# Mutating a nanobody against ribonuclease VapC

The target, bacterial ribonuclease VapC: MTLVDTSVWLDHLRHRNGALVDLLGDDQVACHSFVVGELACGHLRNRREILSLLAALPQADVVEHDEALAFLATHGLPGMGLGWIDVHVLASAVLAGTTLWTLDGSLRRAAQRLRVAY

The starting nanobody, numbered sequentially along its chain: QVQLVESGGGVVQPGRSLRLSCAASGFDLYLSLLGWYRQAPGKQRELVASINDFLGKINYADSVKGRFTISRDNSKNTMYLQMNSLKPEDTAVYYCAKLALPGDPEGEDYWGQGTQVTVSS

This is the structural model for those sequences.
Amino acid sequence: MTLVDTSVWLDHLRHRNGALVDLLGDDQVACHSFVVGELACGHLRNRREILSLLAALPQADVVEHDEALAFLATHGLPGMGLGWIDVHVLASAVLAGTTLWTLDGSLRRAAQRLRVAY
Amino acid sequence: QVQLVESGGGVVQPGRSLRLSCAASGFDLYLSLLGWYRQAPGKQRELVASINDFLGKINYADSVKGRFTISRDNSKNTMYLQMNSLKPEDTAVYYCAKLALPGDPEGEDYWGQGTQVTVSS
Repeated sequence: MTLVDTSVWLDHLRHRNGALVDLLGDDQVACHSFVVGELACGHLRNRREILSLLAALPQADVVEHDEALAFLATHGLPGMGLGWIDVHVLASAVLAGTTLWTLDGSLRRAAQRLRVAY
Repeated sequence: QVQLVESGGGVVQPGRSLRLSCAASGFDLYLSLLGWYRQAPGKQRELVASINDFLGKINYADSVKGRFTISRDNSKNTMYLQMNSLKPEDTAVYYCAKLALPGDPEGEDYWGQGTQVTVSS
């Protein structure tokens, strides 16, 4: 099971990502509601269709605000260039025991450090 | 404007093969849920196969699994149904469709005009 972040979804939307299609076909992809929200803030061609397709995927558990703050502190993540959504996505992956796939350098480094990088 | 045009139907003997084509235009095939349906006389239209390339999902009706293969060629804007080991019970009008996505309340289904497939000796 792999949690896929915003950067990989954007890549798939611009170009068919064969590795992602393989994971999707094997039911190995989870989606995070904050990632959906981040995509929804952008300029999406075929917006209604894309949001409907993402909503049909298994949804990752969202950690509570205070749990995400504790996670950030416990793992020494301040100063690594992570945004708040990155922290939430990373926390959800670690607590679920899933891998996290990202093309963002900062988030990938944090995922590697926490041994959840895809 | 969404347009779907089927071709490739005909009369064949049991055990033979046919390949149906659906020429499509006016929408993004990559994001779409596409399908083949069939309707025999006096029966309700039933799903035969569906494909969504963005999600990497292909589904088949139990009655055609292992005999039929759905595919697409995005460079030709065409969807295909390869029908092998045809049986008399496969006799029907076959329709290609662009289906409303699950969870999209504003989505609409679009249908082709259909192509007849008759399997008899």

Every structure and binding outcome here is computed rather than measured.

## 1. Leucine 55 to phenylalanine

Mutating leucine 55 to phenylalanine in the nanobody's CDR2 loop gives a predicted loss. Leu55 rests against target Leu53, but with the larger ring the complex cannot be modelled confidently, leaving the cause unclear. The starting nanobody remains the working design.

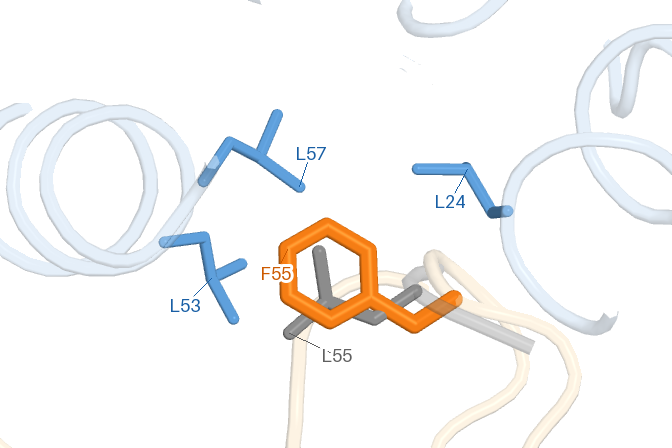
Leucine 55 (gray) to phenylalanine (orange), with target Leu24, Leu53 and Leu57 (blue). Only one of the repeated predictions is pictured each time, with dashes for its possible hydrogen bonds; a bond that most other predictions lack is treated as absent in the text.

## 2. Positions 55 and 56

Pairing leucine 55 to phenylalanine with glycine 56 to serine gives a predicted gain. Phe55 reaches target Leu57 as well as Leu53, although binder Phe54 loses its contacts with target His12 and Leu13.

Only Ser56 separates this from design 1, yet it merely grazes target Val21 and Gly25, as glycine does, so its contacts do not explain the difference. Both mutations enter the working design.

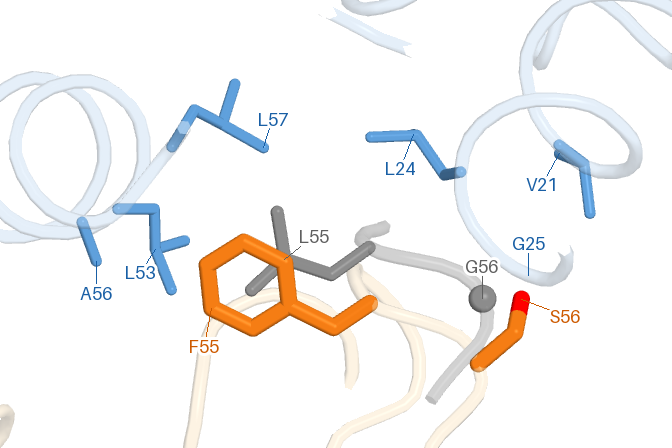
Leucine 55 to phenylalanine and glycine 56 to serine, with target Val21, Gly25, Leu53 and Leu57.

## 3. Phenylalanine 55 to arginine

Changing phenylalanine 55 to arginine brings a large predicted loss. No reliable placement emerges, but a charged group probably suits target Leu53 and Leu57 poorly compared with a hydrophobic ring. Phe55 stays.

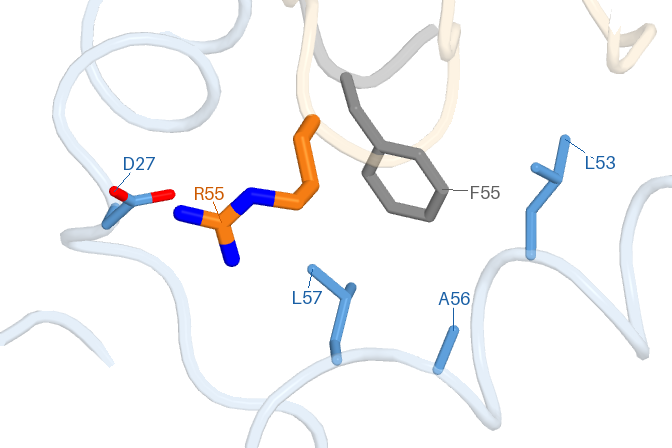
Phenylalanine 55 to arginine, overlaid on the earlier pose, with target Asp27, Leu53 and Leu57.

## 4. Positions 57 and 106

Lysine 57 to asparagine in CDR2, with glutamate 106 to aspartate in CDR3, produces a large predicted loss. The original residues form salt bridges with target Asp27 and Arg48, respectively. Removing one charge and shortening the other side chain may disrupt both, though the new pose is uncertain. Neither mutation is kept.

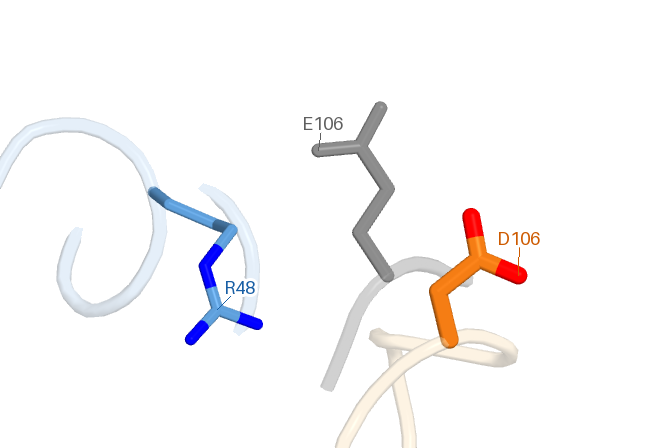
Glutamate 106 to aspartate, with target Arg48.

## 5. Glycine 103 to tyrosine

In CDR3, glycine 103 to tyrosine yields a predicted gain. Glycine only brushes target Ser52, whereas tyrosine hydrogen-bonds to it through its own backbone and lies against target Ala55 and Ala56. Binder Phe55 now reaches Ala56 too. These small helical residues plausibly leave room for a broad ring. Tyr103 joins the working design.

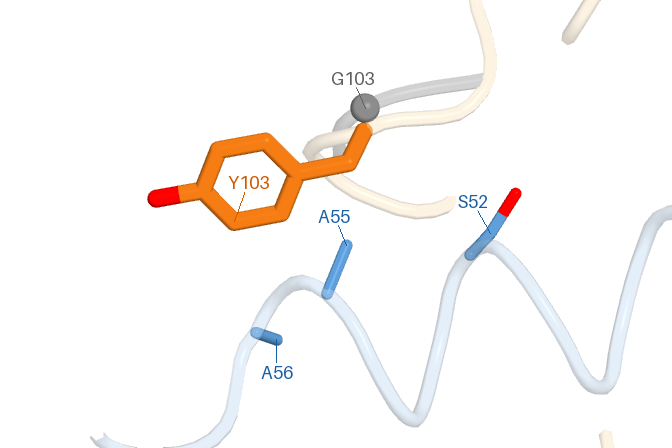
Glycine 103 to tyrosine, with target Ser52, Ala55 and Ala56.

## 6. Aspartate 28 to leucine

For aspartate 28 to leucine in CDR1, the result is a predicted loss. Both residues scarcely reach target Asn46, and binder Phe55 adds a contact with target Leu24, so the contacts offer no clear explanation. Asp28 is retained.

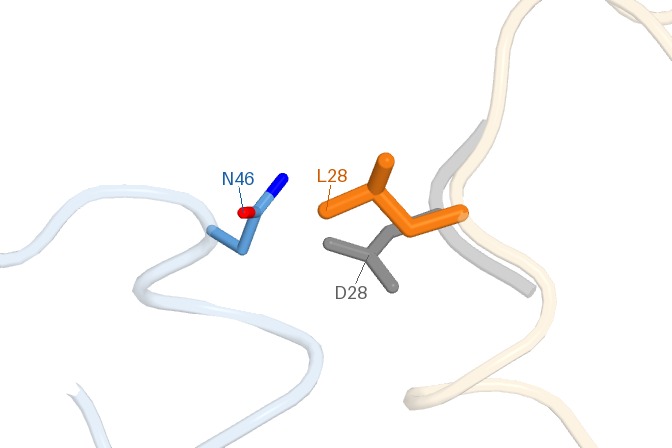
Aspartate 28 to leucine, with target Asn46.

## 7. Positions 52, 53 and 105

Asparagine 52 to leucine and aspartate 53 to glutamate in CDR2, plus proline 105 to tyrosine in CDR3, give a predicted gain. Leu52 settles against target Leu53, which asparagine only skims, and binder Phe55 picks up target Leu24. Binder positions 53 and 105 make no consistent contact on either side of this change.

Fuller hydrophobic packing may be responsible, but no mutation can be credited alone. All three carry forward.

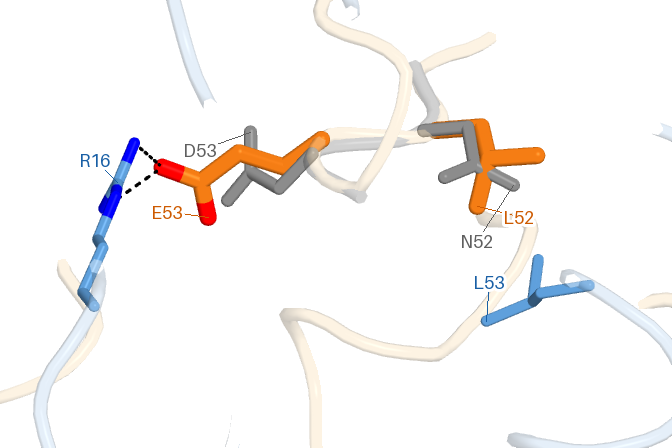
Asparagine 52 to leucine and aspartate 53 to glutamate, with target Arg16 and Leu53.

## 8. Positions 30, 106 and 107

Combining tyrosine 30 to asparagine in CDR1 with glutamate 106 to methionine and glycine 107 to arginine in CDR3 leads to a predicted loss. Tyr30 hydrogen-bonds to target His12 and leans on target Arg16, while Asn30 does neither. Met106 makes fuller contact with target Arg48 than glutamate does, and Arg107 loses glycine's slight touch there. The working design stands.

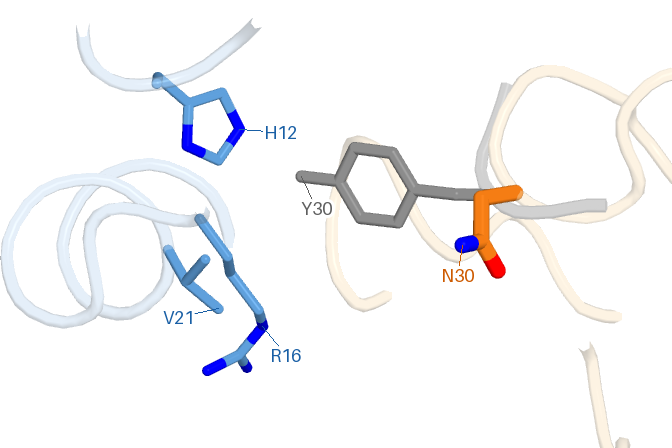
Tyrosine 30 to asparagine, with target His12, Arg16 and Val21.

## 9. Positions 30, 52 and 106

Tyrosine 30 to serine, leucine 52 to phenylalanine and glutamate 106 to aspartate together cause a large predicted loss. Ser30 gives up target His12 and Arg16, while Phe52 still meets target Leu53 and position 106 still grazes target Arg48. The missing tyrosine is the clearest change, though the others may contribute. None is kept.

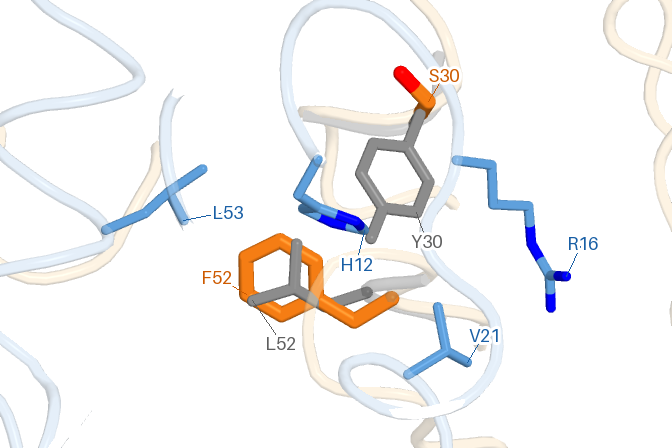
Tyrosine 30 to serine and leucine 52 to phenylalanine, with target His12, Arg16 and Leu53.

## 10. Positions 103 and 104

With tyrosine 103 to asparagine and aspartate 104 to tyrosine in CDR3, there is a predicted loss. Asn103 trades packing against target Ala55 and Ala56 for a hydrogen bond to the backbone of target Ser52. Tyr104 forfeits the salt bridge to target Arg48, and binder Leu101 leaves target Glu49.

New contacts elsewhere, with target His12, Leu13 and Leu51, apparently cannot compensate. Both mutations are dropped.

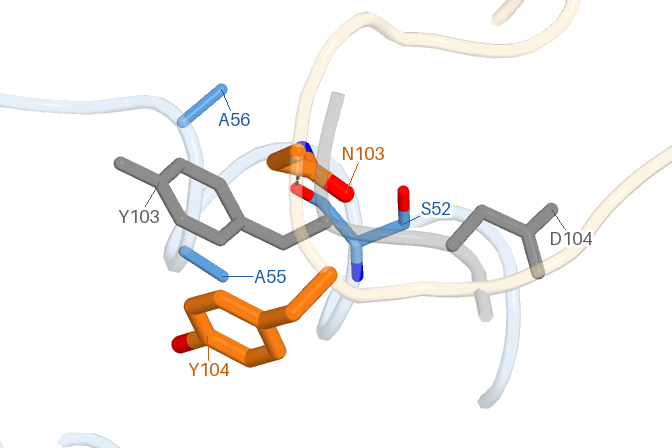
Tyrosine 103 to asparagine and aspartate 104 to tyrosine, with the old binder overlaid on the new pose beside target Ser52, Ala55 and Ala56.

## 11. Positions 55 and 104

Phenylalanine 55 to serine with aspartate 104 to lysine gives a large predicted loss. The modelled complex is unreliable, but serine probably cannot cover target Leu24, Leu53, Ala56 and Leu57 as the ring does, and lysine would bring a like charge toward target Arg48. The working design is unchanged.

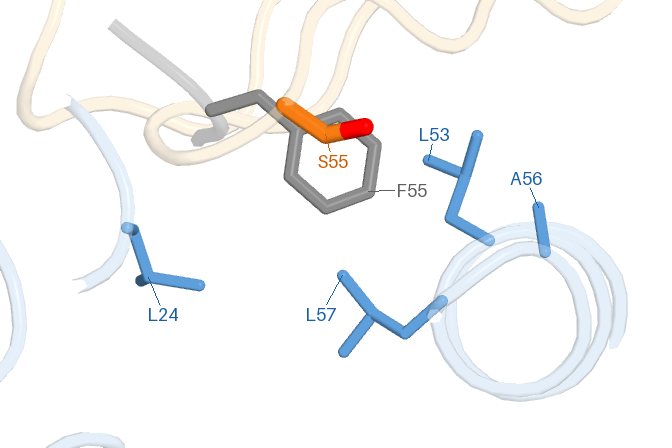
Phenylalanine 55 to serine, with target Leu24, Leu53, Ala56 and Leu57.

## 12. Positions 54 and 107

Mutating phenylalanine 54 to arginine in CDR2 and glycine 107 to arginine results in a large predicted loss. Phe54 nestles against target Trp9 and Leu53, and Gly107 lies near target Arg48. Positive charge plausibly suits neither setting, although no trustworthy pose confirms this. Both original residues stay.

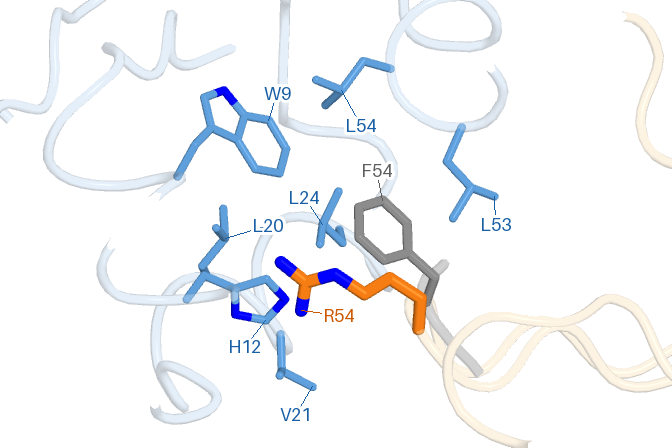
Phenylalanine 54 to arginine, overlaid on the earlier pose, with target Trp9, His12 and Leu53.

## 13. Positions 30, 57 and 104

This design combines tyrosine 30 to asparagine, lysine 57 to phenylalanine and aspartate 104 to threonine, and the predicted loss is large. Its placement is uncertain. The mutations remove the side chains that bond to target His12, Asp27, Arg48 and the Gly25 backbone, so lost polar anchoring is a likely cause. All are discarded.

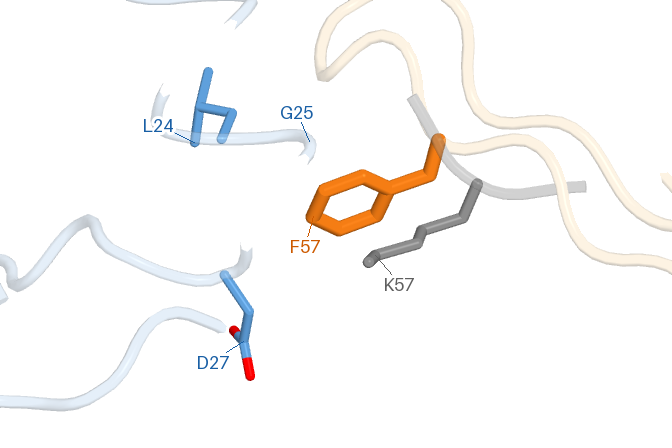
Lysine 57 to phenylalanine, with target Leu24, Gly25 and Asp27.

## 14. Positions 53, 55 and 56

Reverting glutamate 53 to aspartate, phenylalanine 55 to leucine and serine 56 to glycine brings a large predicted loss. Asp53 forms a salt bridge with target Arg16, and binder Phe54 regains target His12 and Leu13. However, Leu55 holds only target Leu24 and Leu53, losing Ala56 and Leu57. That coverage, Ser56, or both may matter more than the recovered contacts. The working design stands.

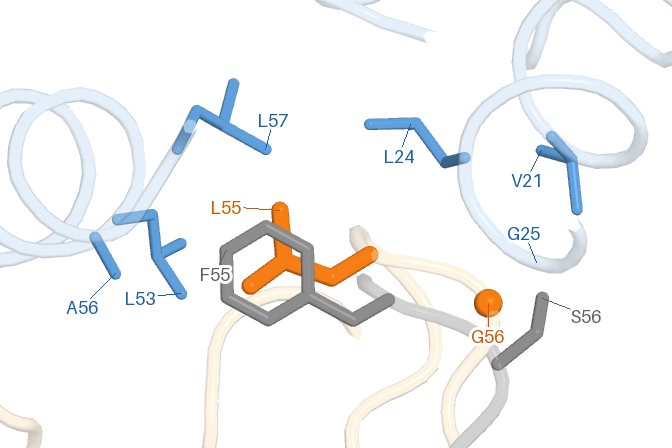
Phenylalanine 55 to leucine and serine 56 to glycine, with target Leu24, Leu53, Ala56 and Leu57.

## 15. Tyrosine 30 to serine

On its own, tyrosine 30 to serine gives a predicted loss. Serine appears too short to reach target His12 and Arg16, so Tyr30 is kept. The loss is smaller than in design 9, suggesting that Phe52, Asp106 or both add a cost there.

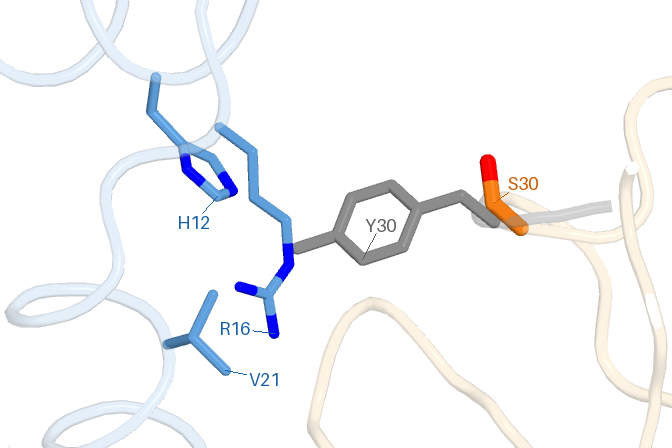
Tyrosine 30 to serine, with target His12, Arg16 and Val21.

## 16. Positions 31, 52 and 53

Leucine 31 to tryptophan in CDR1, with leucine 52 to valine and glutamate 53 to tyrosine, produces a large predicted loss. Trp31 keeps target Asn46, Ile50 and Leu53 and adds Leu13 and Glu49. Yet Val52 hardly reaches target Leu53, binder Phe55 loses target Leu24, and binder position 53 still lacks a stable partner. Extra bulk at one site may disturb packing nearby. Nothing carries forward.

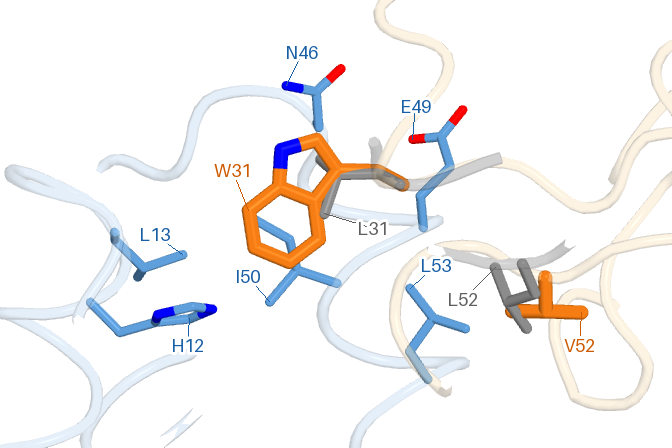
Leucine 31 to tryptophan and leucine 52 to valine, with target Leu13, Asn46, Glu49, Ile50 and Leu53.

## 17. Positions 28 and 52

Together, aspartate 28 to leucine and leucine 52 to phenylalanine give a large predicted loss. The complex cannot be placed reliably. Leu28, near target Asn46, is already unfavorable alone, and Phe52 may fit target Leu53 less well than leucine, consistent with design 9. Neither is adopted.

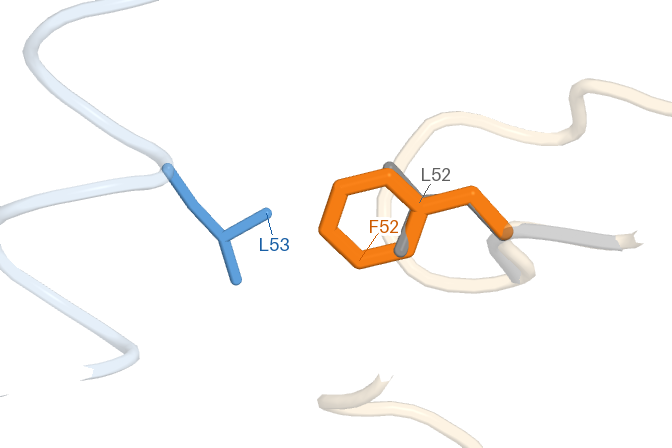
Leucine 52 to phenylalanine, overlaid on the earlier pose, with target Leu53.

## 18. Positions 55 and 103

Phenylalanine 55 to methionine with tyrosine 103 to phenylalanine yields a large predicted loss. Met55 retains target Leu53 and Leu57 but loses Leu24 and Ala56. Phe103 keeps both target alanines and engages target Ser52, while binder Ser56 gains a hydrogen bond to the backbone of target Val21. Reduced coverage at position 55 is a plausible cause, though the missing tyrosine hydroxyl may matter too. Neither mutation is kept.

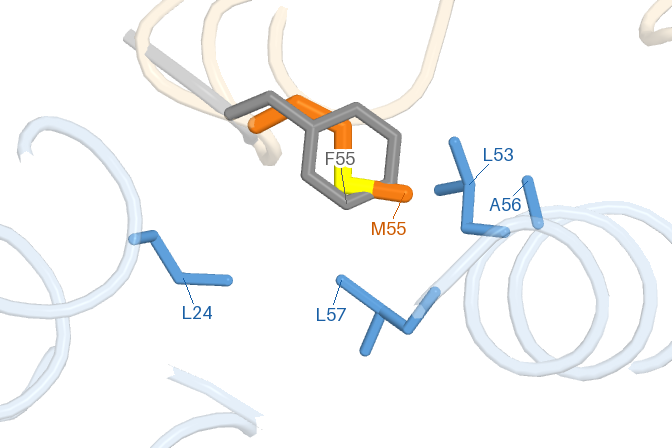
Phenylalanine 55 to methionine, with target Leu24, Leu53, Ala56 and Leu57.

## What VapC wants from a binder

Design 7 is the best overall, with a large predicted gain over the start and a moderately confident interface. It carries the new residues Leu52, Glu53, Phe55, Ser56, Tyr103 and Tyr105.

Its sequence: QVQLVESGGGVVQPGRSLRLSCAASGFDLYLSLLGWYRQAPGKQRELVASILEFFSKINYADSVKGRFTISRDNSKNTMYLQMNSLKPEDTAVYYCAKLALPYDYEGEDYWGQGTQVTVSS

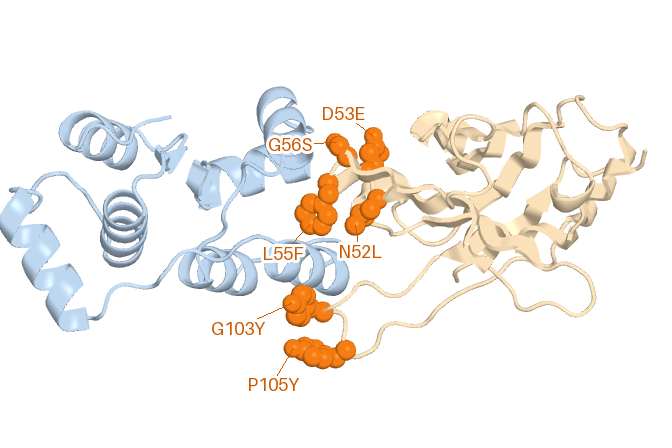
The final complex, with the target pale blue, the binder pale orange and the mutated side chains as orange spheres.

The predictions favor a hydrophobic cluster around target Leu53, supplied by binder Leu31, Leu52, Phe54, Phe55 and Leu101. Position 55 does best as phenylalanine, provided Ser56 accompanies it, and a medium-sized leucine appears to suit position 52. Tyr103 extends the packing over target Ala55 and Ala56.

Around this core, they favor keeping Tyr30 for target His12 and Arg16, a positive Lys57 for target Asp27, and a negative Asp104 for target Arg48. They disfavor designs that put charge at positions 54 or 55, shrink the rings at 30, 55 or 103, or remove those two salt bridges. Added contacts alone do not ensure a predicted gain, especially when existing packing is lost.